# A nanobody against a bacterial response regulator

Target, a bacterial response regulator (possibly a single domain): MPKNIMIIDDEEDIRTYLMAVLEDNGFQTCTPAPEENVMDALQREQPDLVLLDIMMPQRSGISIFRDLRNTAEIEHVPVALISGIEKATGFFDGEIMPLLEGTDLTPPDGFIEKPIRIGQLLAVVEKILETKGEKGEFSD

Starting nanobody (both chains are numbered sequentially): QVQLVESGGGLVQAGGSLRLSCAASGSISSALFAGWYRQAPGKQRELVAAIWVLDITAYADSVKGRFTLSRDNAKNTVYLQMNSLKPEDTAVYYCNVNGKHQYWGQGTQVTVSS

Predicted starting complex, target first:
Amino acid sequence: MPKNIMIIDDEEDIRTYLMAVLEDNGFQTCTPAPEENVMDALQREQPDLVLLDIMMPQRSGISIFRDLRNTAEIEHVPVALISGIEKATGFFDGEIMPLLEGTDLTPPDGFIEKPIRIGQLLAVVEKILETKGEKGEFSD
Amino acid sequence: QVQLVESGGGLVQAGGSLRLSCAASGSISSALFAGWYRQAPGKQRELVAAIWVLDITAYADSVKGRFTLSRDNAKNTVYLQMNSLKPEDTAVYYCNVNGKHQYWGQGTQVTVSS
């Protein structure tokens, strides 16, 4: 069964690009319906991975991540965050550290920087799915 | 099961250095995340340094420029080099590794005297 990847990004061009790249590489993709509650979409689709843009102008990607990690049925779903802030400007310090500071939330499983390069995207996606699958580095 | 064991903590004068080690009982080469947290008495645990796949790193503002996280997959070990230590760096430091499951070490005490 192809792995199903949910894309949460308000920019239509970004969603279309990611869906095309991922589907060309053997993945299924999905996205919340317009105006659909993201948590309802997550519970319906039960994706194998979520790509979540944290720089969405109308809704906080950080709050979506927190809600996901605090919802028992989906808290285990792997999440990679997409950010437009360059590494050299301390983007993790300004956005990720406040997300994780003073909480017990499980950290995001990966990061993808904009502009999104196909090689980086696939490397992160494939690594997360491989690690969380049957061949994870540690098994019971 | 993976076990994480921290070492390298201790008492050091302000301005000094320590290197923390976090040794894993299994391979960490496929880990998605490795990080160092610290917790001072009466405070919440905070992430101070982290590394993800593709060597993407992050540091808390309070340690940036002074602390350096690295990993050695051949030794299944994550390191935290702590330089220019300050009394406010005093805390128990915990290693956290996330792969298929999330693992925590027992913690190692770092005490920085003025």

All structures and binding effects described here are predicted by computation rather than measured in a laboratory.

## CDR1 and CDR2 across the target surface

Round 1 introduces L32V/I56L/V97T, which scores below the starting design. In CDR1, V32 keeps leucine's packing against target D109, K127, I128 and T131, while L56 in CDR2 settles against target F92 and F111. Position 97 has no steady contact either way. The losses lie in CDR3, where G99 gives up its backbone hydrogen bond to target K132 and Y103 leaves target F138. The start remains the running best.

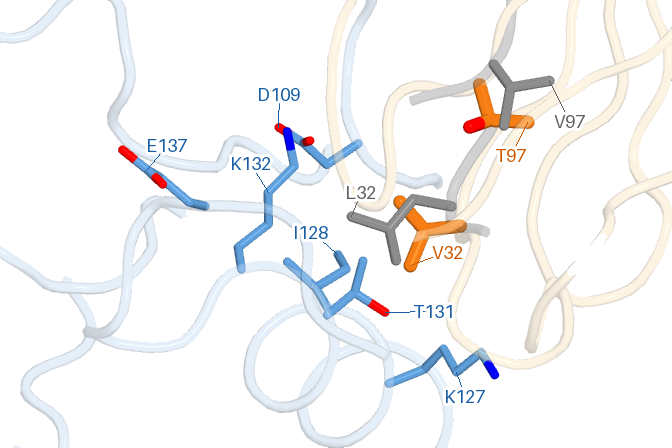
L32V and V97T with target D109, K127, I128 and T131, showing old side chains in gray, new ones in orange and target residues in blue. Throughout, dashed lines are the polar contacts of just the one model drawn; the text follows the consensus of the predictions, so the two can differ.

In round 2, I28Y/I56E/Y59A is disfavored by the calculation and dropped. Y28 finds no partner, E56 only grazes target F111 and Q120, and A59 stays peripheral. The pose shifts, and binder H101 gains a hydrogen bond to the backbone of target D104 while the G99 bond is lost. A carboxylate may be poorly suited to the aromatic surface around F111.

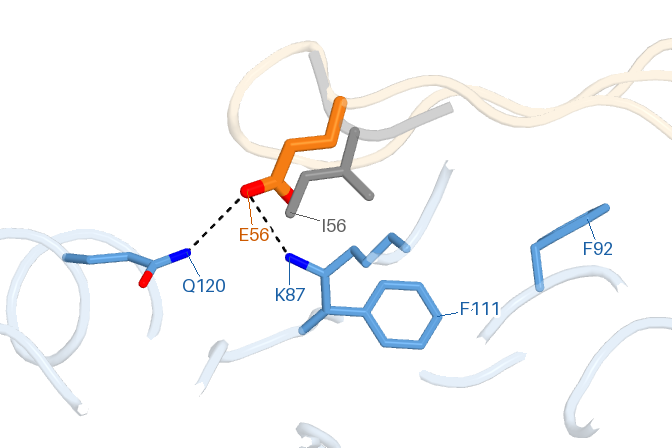
I56E with target K87, F92, F111 and Q120.

With S29V/S30R/L32F in round 3, predicted affinity decreases sharply, and the design is discarded. No reliable pose emerges. Previously, the backbones of S29 and S30 bond to target K127 and T131, with L32 packed alongside. Larger side chains may crowd this helix, though no single mutation can be blamed.

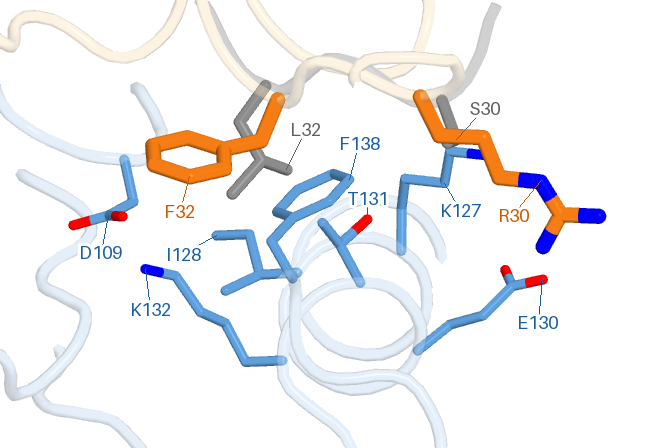
L32F and S30R with target D109, K127, I128 and T131.

## The CDR2 edge and the target's tail

Round 4 tests Y59R alone, which is predicted to be neutral and is not kept. Tyrosine only brushes target D93 and M97. R59 forms a backbone hydrogen bond to D93, but no salt bridge, so its charge apparently goes unused.

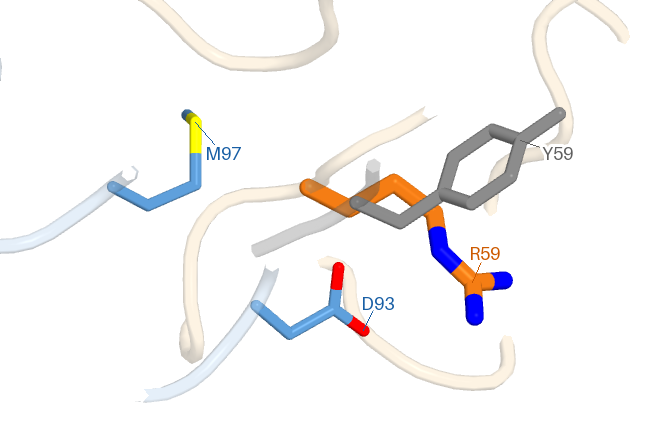
Y59R with target D93 and M97.

G26R/L32V/H101F, in round 5, scores level with the running best, which stands. R26 in CDR1 bonds to the backbone of target E137 and S139 in the C-terminal tail, and F101 in CDR3 grazes target F138 and D140. V32 loses target K127. New CDR3 hydrogen bonds bring no net gain, but the result suggests that valine can be tolerated at position 32.

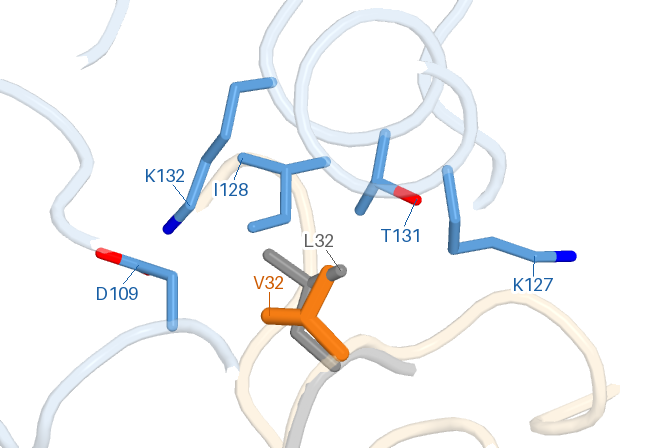
L32V with target D109, K127, I128 and T131.

Round 6 combines I56R/K100R/H101G and leaves predicted affinity about unchanged. R56 packs on target F92 and F111 and forms a salt bridge with target E113. R100 in CDR3 rests against target E137, and position 101 still lacks a partner. Exposed charge pairs often barely repay the cost of shedding water, which may apply here. None is kept.

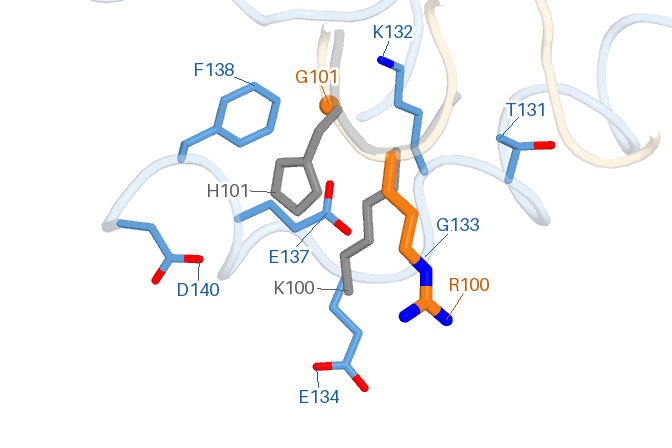
K100R and H101G with target K132, E134, E137 and F138.

Round 7 isolates K100R, and the calculation shows no preference. Lysine skims the end of the target helix, whereas arginine bonds to the backbone of target E134 and packs on E134 and K135. Binder Y103 loses target F138, possibly offsetting the gain, and the start stays in place.

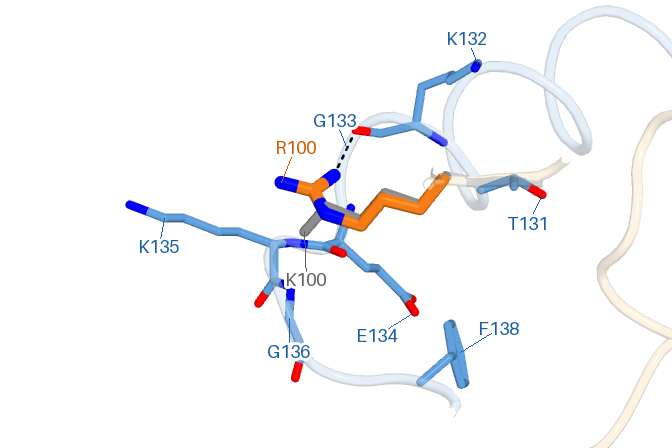
K100R with target K132, E134 and K135.

## The helix face and the aromatic patch

In round 8, G26D/L32R/L54S is predicted to be strongly deleterious and is set aside. The model cannot place the binder with confidence. G26 and L54 have only glancing contacts to lose, so suspicion falls on R32, which puts a positive charge where leucine meets target I128 and K127. As in round 3, the effect of position 32 is not isolated.

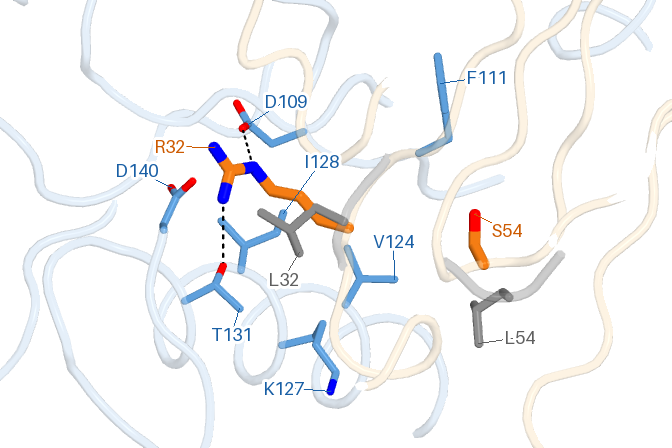
L32R and L54S with target D109, V124, K127 and I128.

For round 9, A58K/Y59N/H101I is predicted to be neutral. In CDR2, K58 keeps alanine's contact with target F92, exchanges target M97 for F111, and forms a salt bridge with target E113. N59 barely reaches the target, and I101 has no steady contact. Pairing with E113 again brings no net advantage, and the running best is unchanged.

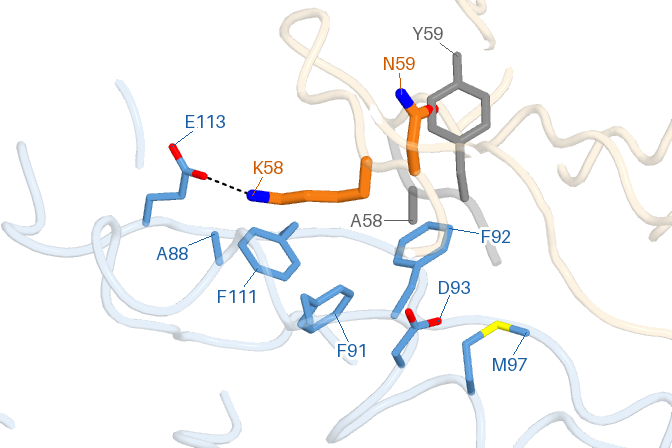
A58K and Y59N with target F92, M97, F111 and E113.

## CDR3 and the neighboring loops

Round 10 makes the single mutation Q102R, and predicted affinity increases. Glutamine only brushes target T106 and P107. Arginine hydrogen-bonds to the backbone of target D104 and L105 and packs on T106. Its longer reach and multiple donors probably suit the exposed carbonyls of this loop. This design becomes the running best.

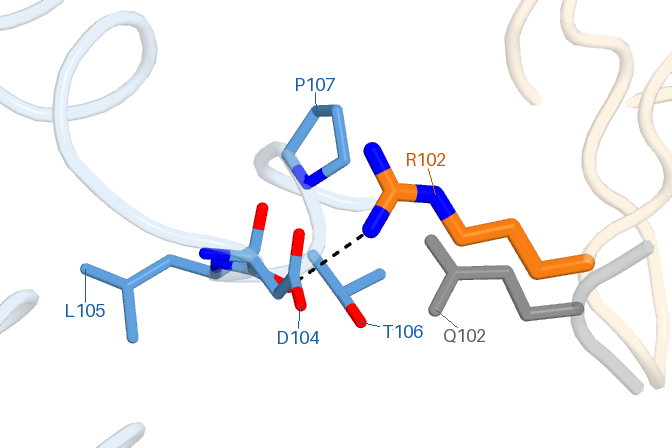
Q102R with target D104, L105, T106 and P107.

A31M/I56L/T57W follows in round 11, scores about the same as the running best, and is not adopted. M31 in CDR1 loses alanine's contact with target F138, L56 adds target F92 to its F111 contact, and W57 in CDR2 finds no partner. The backbone bonds of binder S29 and S30 disappear, although S30 bonds to target T131 in another way. Gains and losses seem to balance.

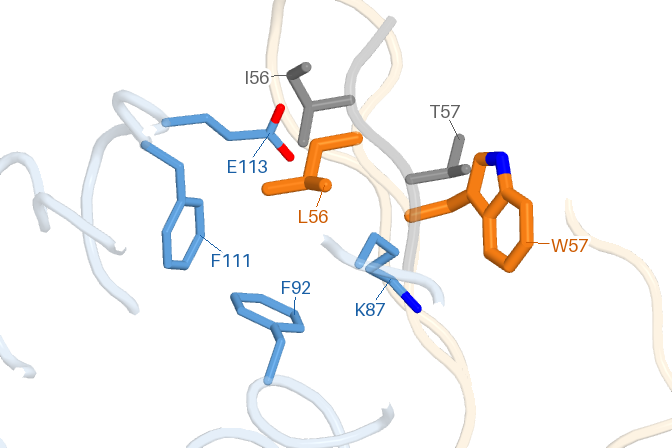
I56L and T57W with target F92 and F111.

Round 12 tries Y103E, which is strongly disfavored by the calculation and discarded. The CDR3 tyrosine packs on target F138, whereas glutamate makes no steady contact. Binder N98 moves against F138, but G99 loses its bond to target K132 and R102 its bond to target D104. The ring may help position CDR3, and the acidic tail may also repel glutamate.

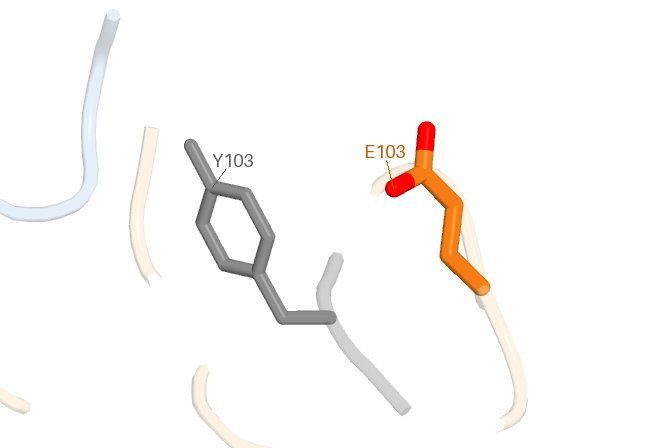
Y103E, with the old binder laid onto the new pose and no target residue close enough to be drawn.

S30N, in round 13, makes no appreciable difference to predicted affinity. Asparagine keeps the backbone bond to target T131 and adds a hydrogen bond to target K127, perhaps too exposed to matter. Serine stays.

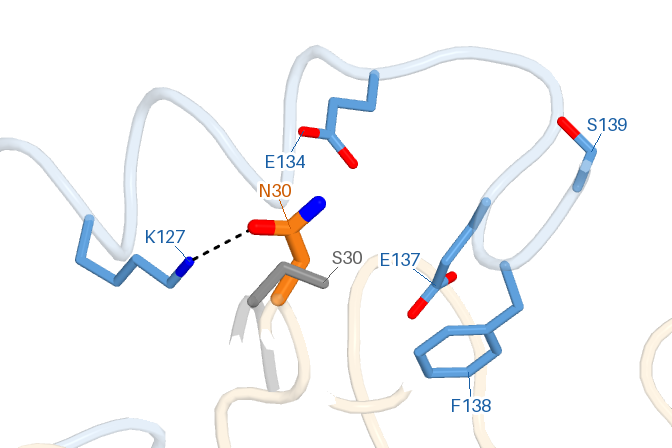
S30N with target K127, E134 and F138.

## The proline loop and its surroundings

Round 14 brings G26A/F33Y/W52Y, which scores below the running best and is not kept. A26 has no steady contact, and Y33 in CDR1 packs on target P107 as phenylalanine does. In CDR2, Y52 preserves tryptophan's bond to the backbone of target P108 and spreads across target F92 and D109 to F111. Binder R102, however, loses its bond to target D104, which may outweigh the broader packing.

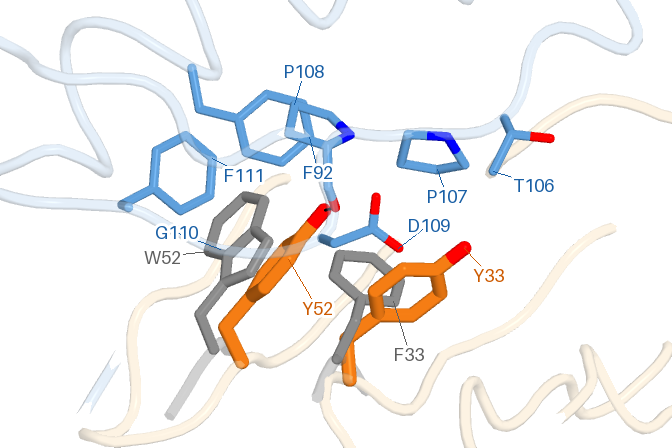
W52Y and F33Y with target F92, P107, P108 and F111.

In round 15, N98A/K100R/R102Q is predicted to be deleterious, so the round 10 design stands. A98 loses asparagine's light contacts, and R100 again bonds to the backbone of target E134. Q102 gives up the bonds to target D104 and L105. Given rounds 7 and 10, this reversion is the likeliest cause, although N98A may contribute.

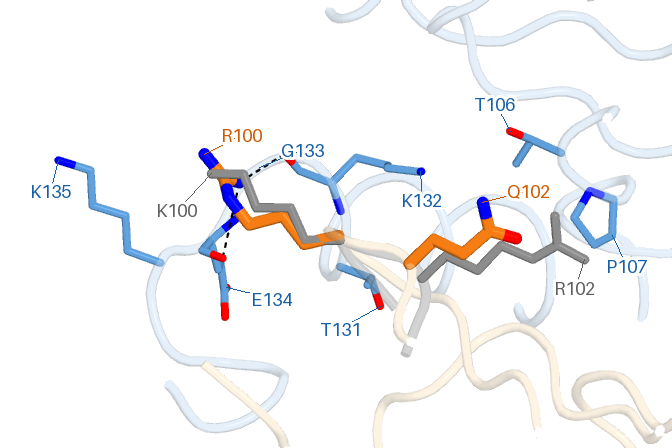
K100R and R102Q with target T106, P107 and E134.

## Charged residues around the rim

Round 16 combines V53D/T57R/K100R, which is favored by the calculation and becomes the running best. In CDR2, valine barely reaches target K127, whereas D53 packs against it and forms a salt bridge. R57 grazes target F92 and D93, and R100 bonds to the backbone of target E134. Since K100R alone is neutral on the starting design, the new charge pair is a plausible source of the gain, but it is not tested separately.

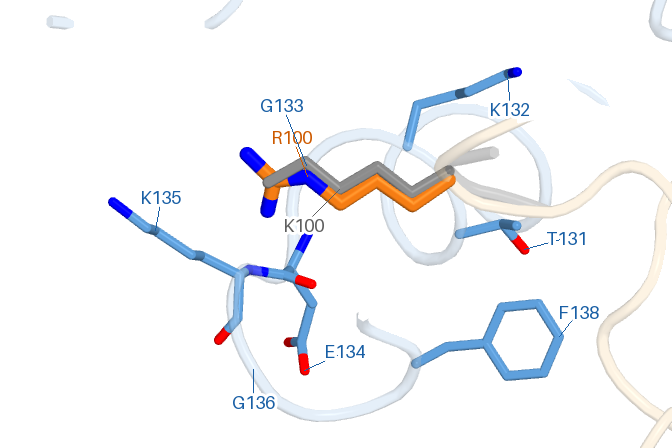
K100R with target K132, E134 and K135.

With G26H/S30N/Y59R in round 17, predicted affinity increases, and all are carried forward. Where glycine has no steady contact, H26 lies along target F138, S139 and D140 and hydrogen-bonds to D140. R59 keeps tyrosine's backbone bond to target D93, adds a salt bridge to it and packs on target F91. N30 loses the bond to target T131. S30N and Y59R are each neutral in earlier designs, so the gain may come from H26, from the new setting of R59, or from both.

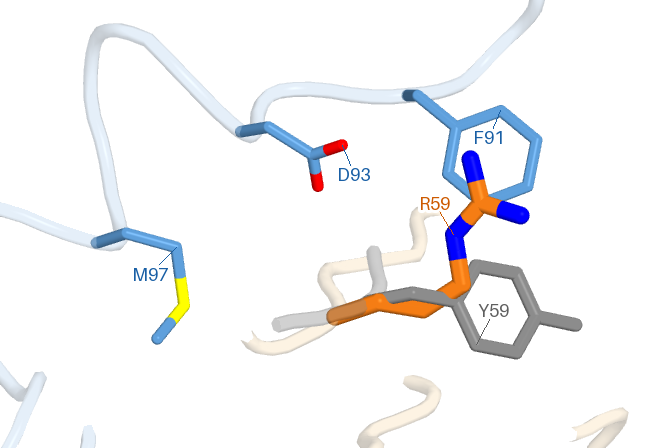
Y59R with target F91, D93 and M97.

## The whole interface

The best design overall carries G26H/S30N/V53D/T57R/Y59R/K100R/Q102R. It scores far above the start, and its interface is predicted with confidence.

Its sequence: QVQLVESGGGLVQAGGSLRLSCAASHSISNALFAGWYRQAPGKQRELVAAIWDLDIRARADSVKGRFTLSRDNAKNTVYLQMNSLKPEDTAVYYCNVNGRHRYWGQGTQVTVSS

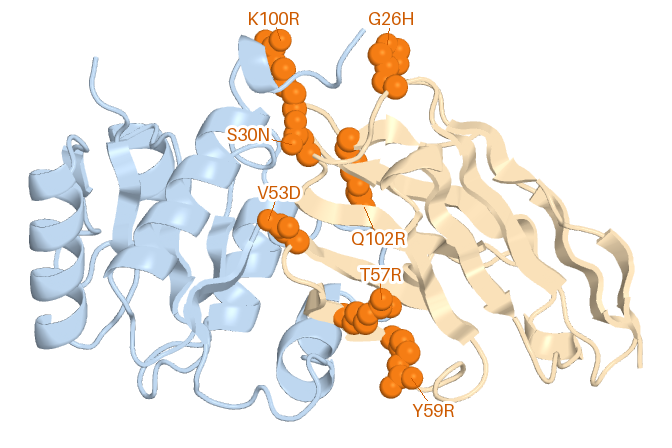
The final complex, with the target in pale blue, the binder in pale orange and side chains that differ from the start as orange spheres.

The predictions favor a nonpolar center. Binder L32 lies against the target helix at K127, I128 and T131, and binder F33 covers target P107. Binder W52, with L47, I56 and A58, covers the patch formed by target F92, I96, M97, L100, P108 and F111.

Around that center, the clearest preferences are in CDR3: arginine at 102 for the backbone of target D104 and L105, and tyrosine rather than glutamate at 103 for target F138. Supported only in combination are binder D53 opposite target K127, binder R59 opposite target D93, and binder H26 along the tail.

The calculations argue against an acid at binder position 103 and, less directly, against bulk or positive charge at 32 and changes that loosen the bonds made by binder G99 and R102. Extra peripheral contacts, including salt bridges to target E113, often leave predicted affinity unchanged.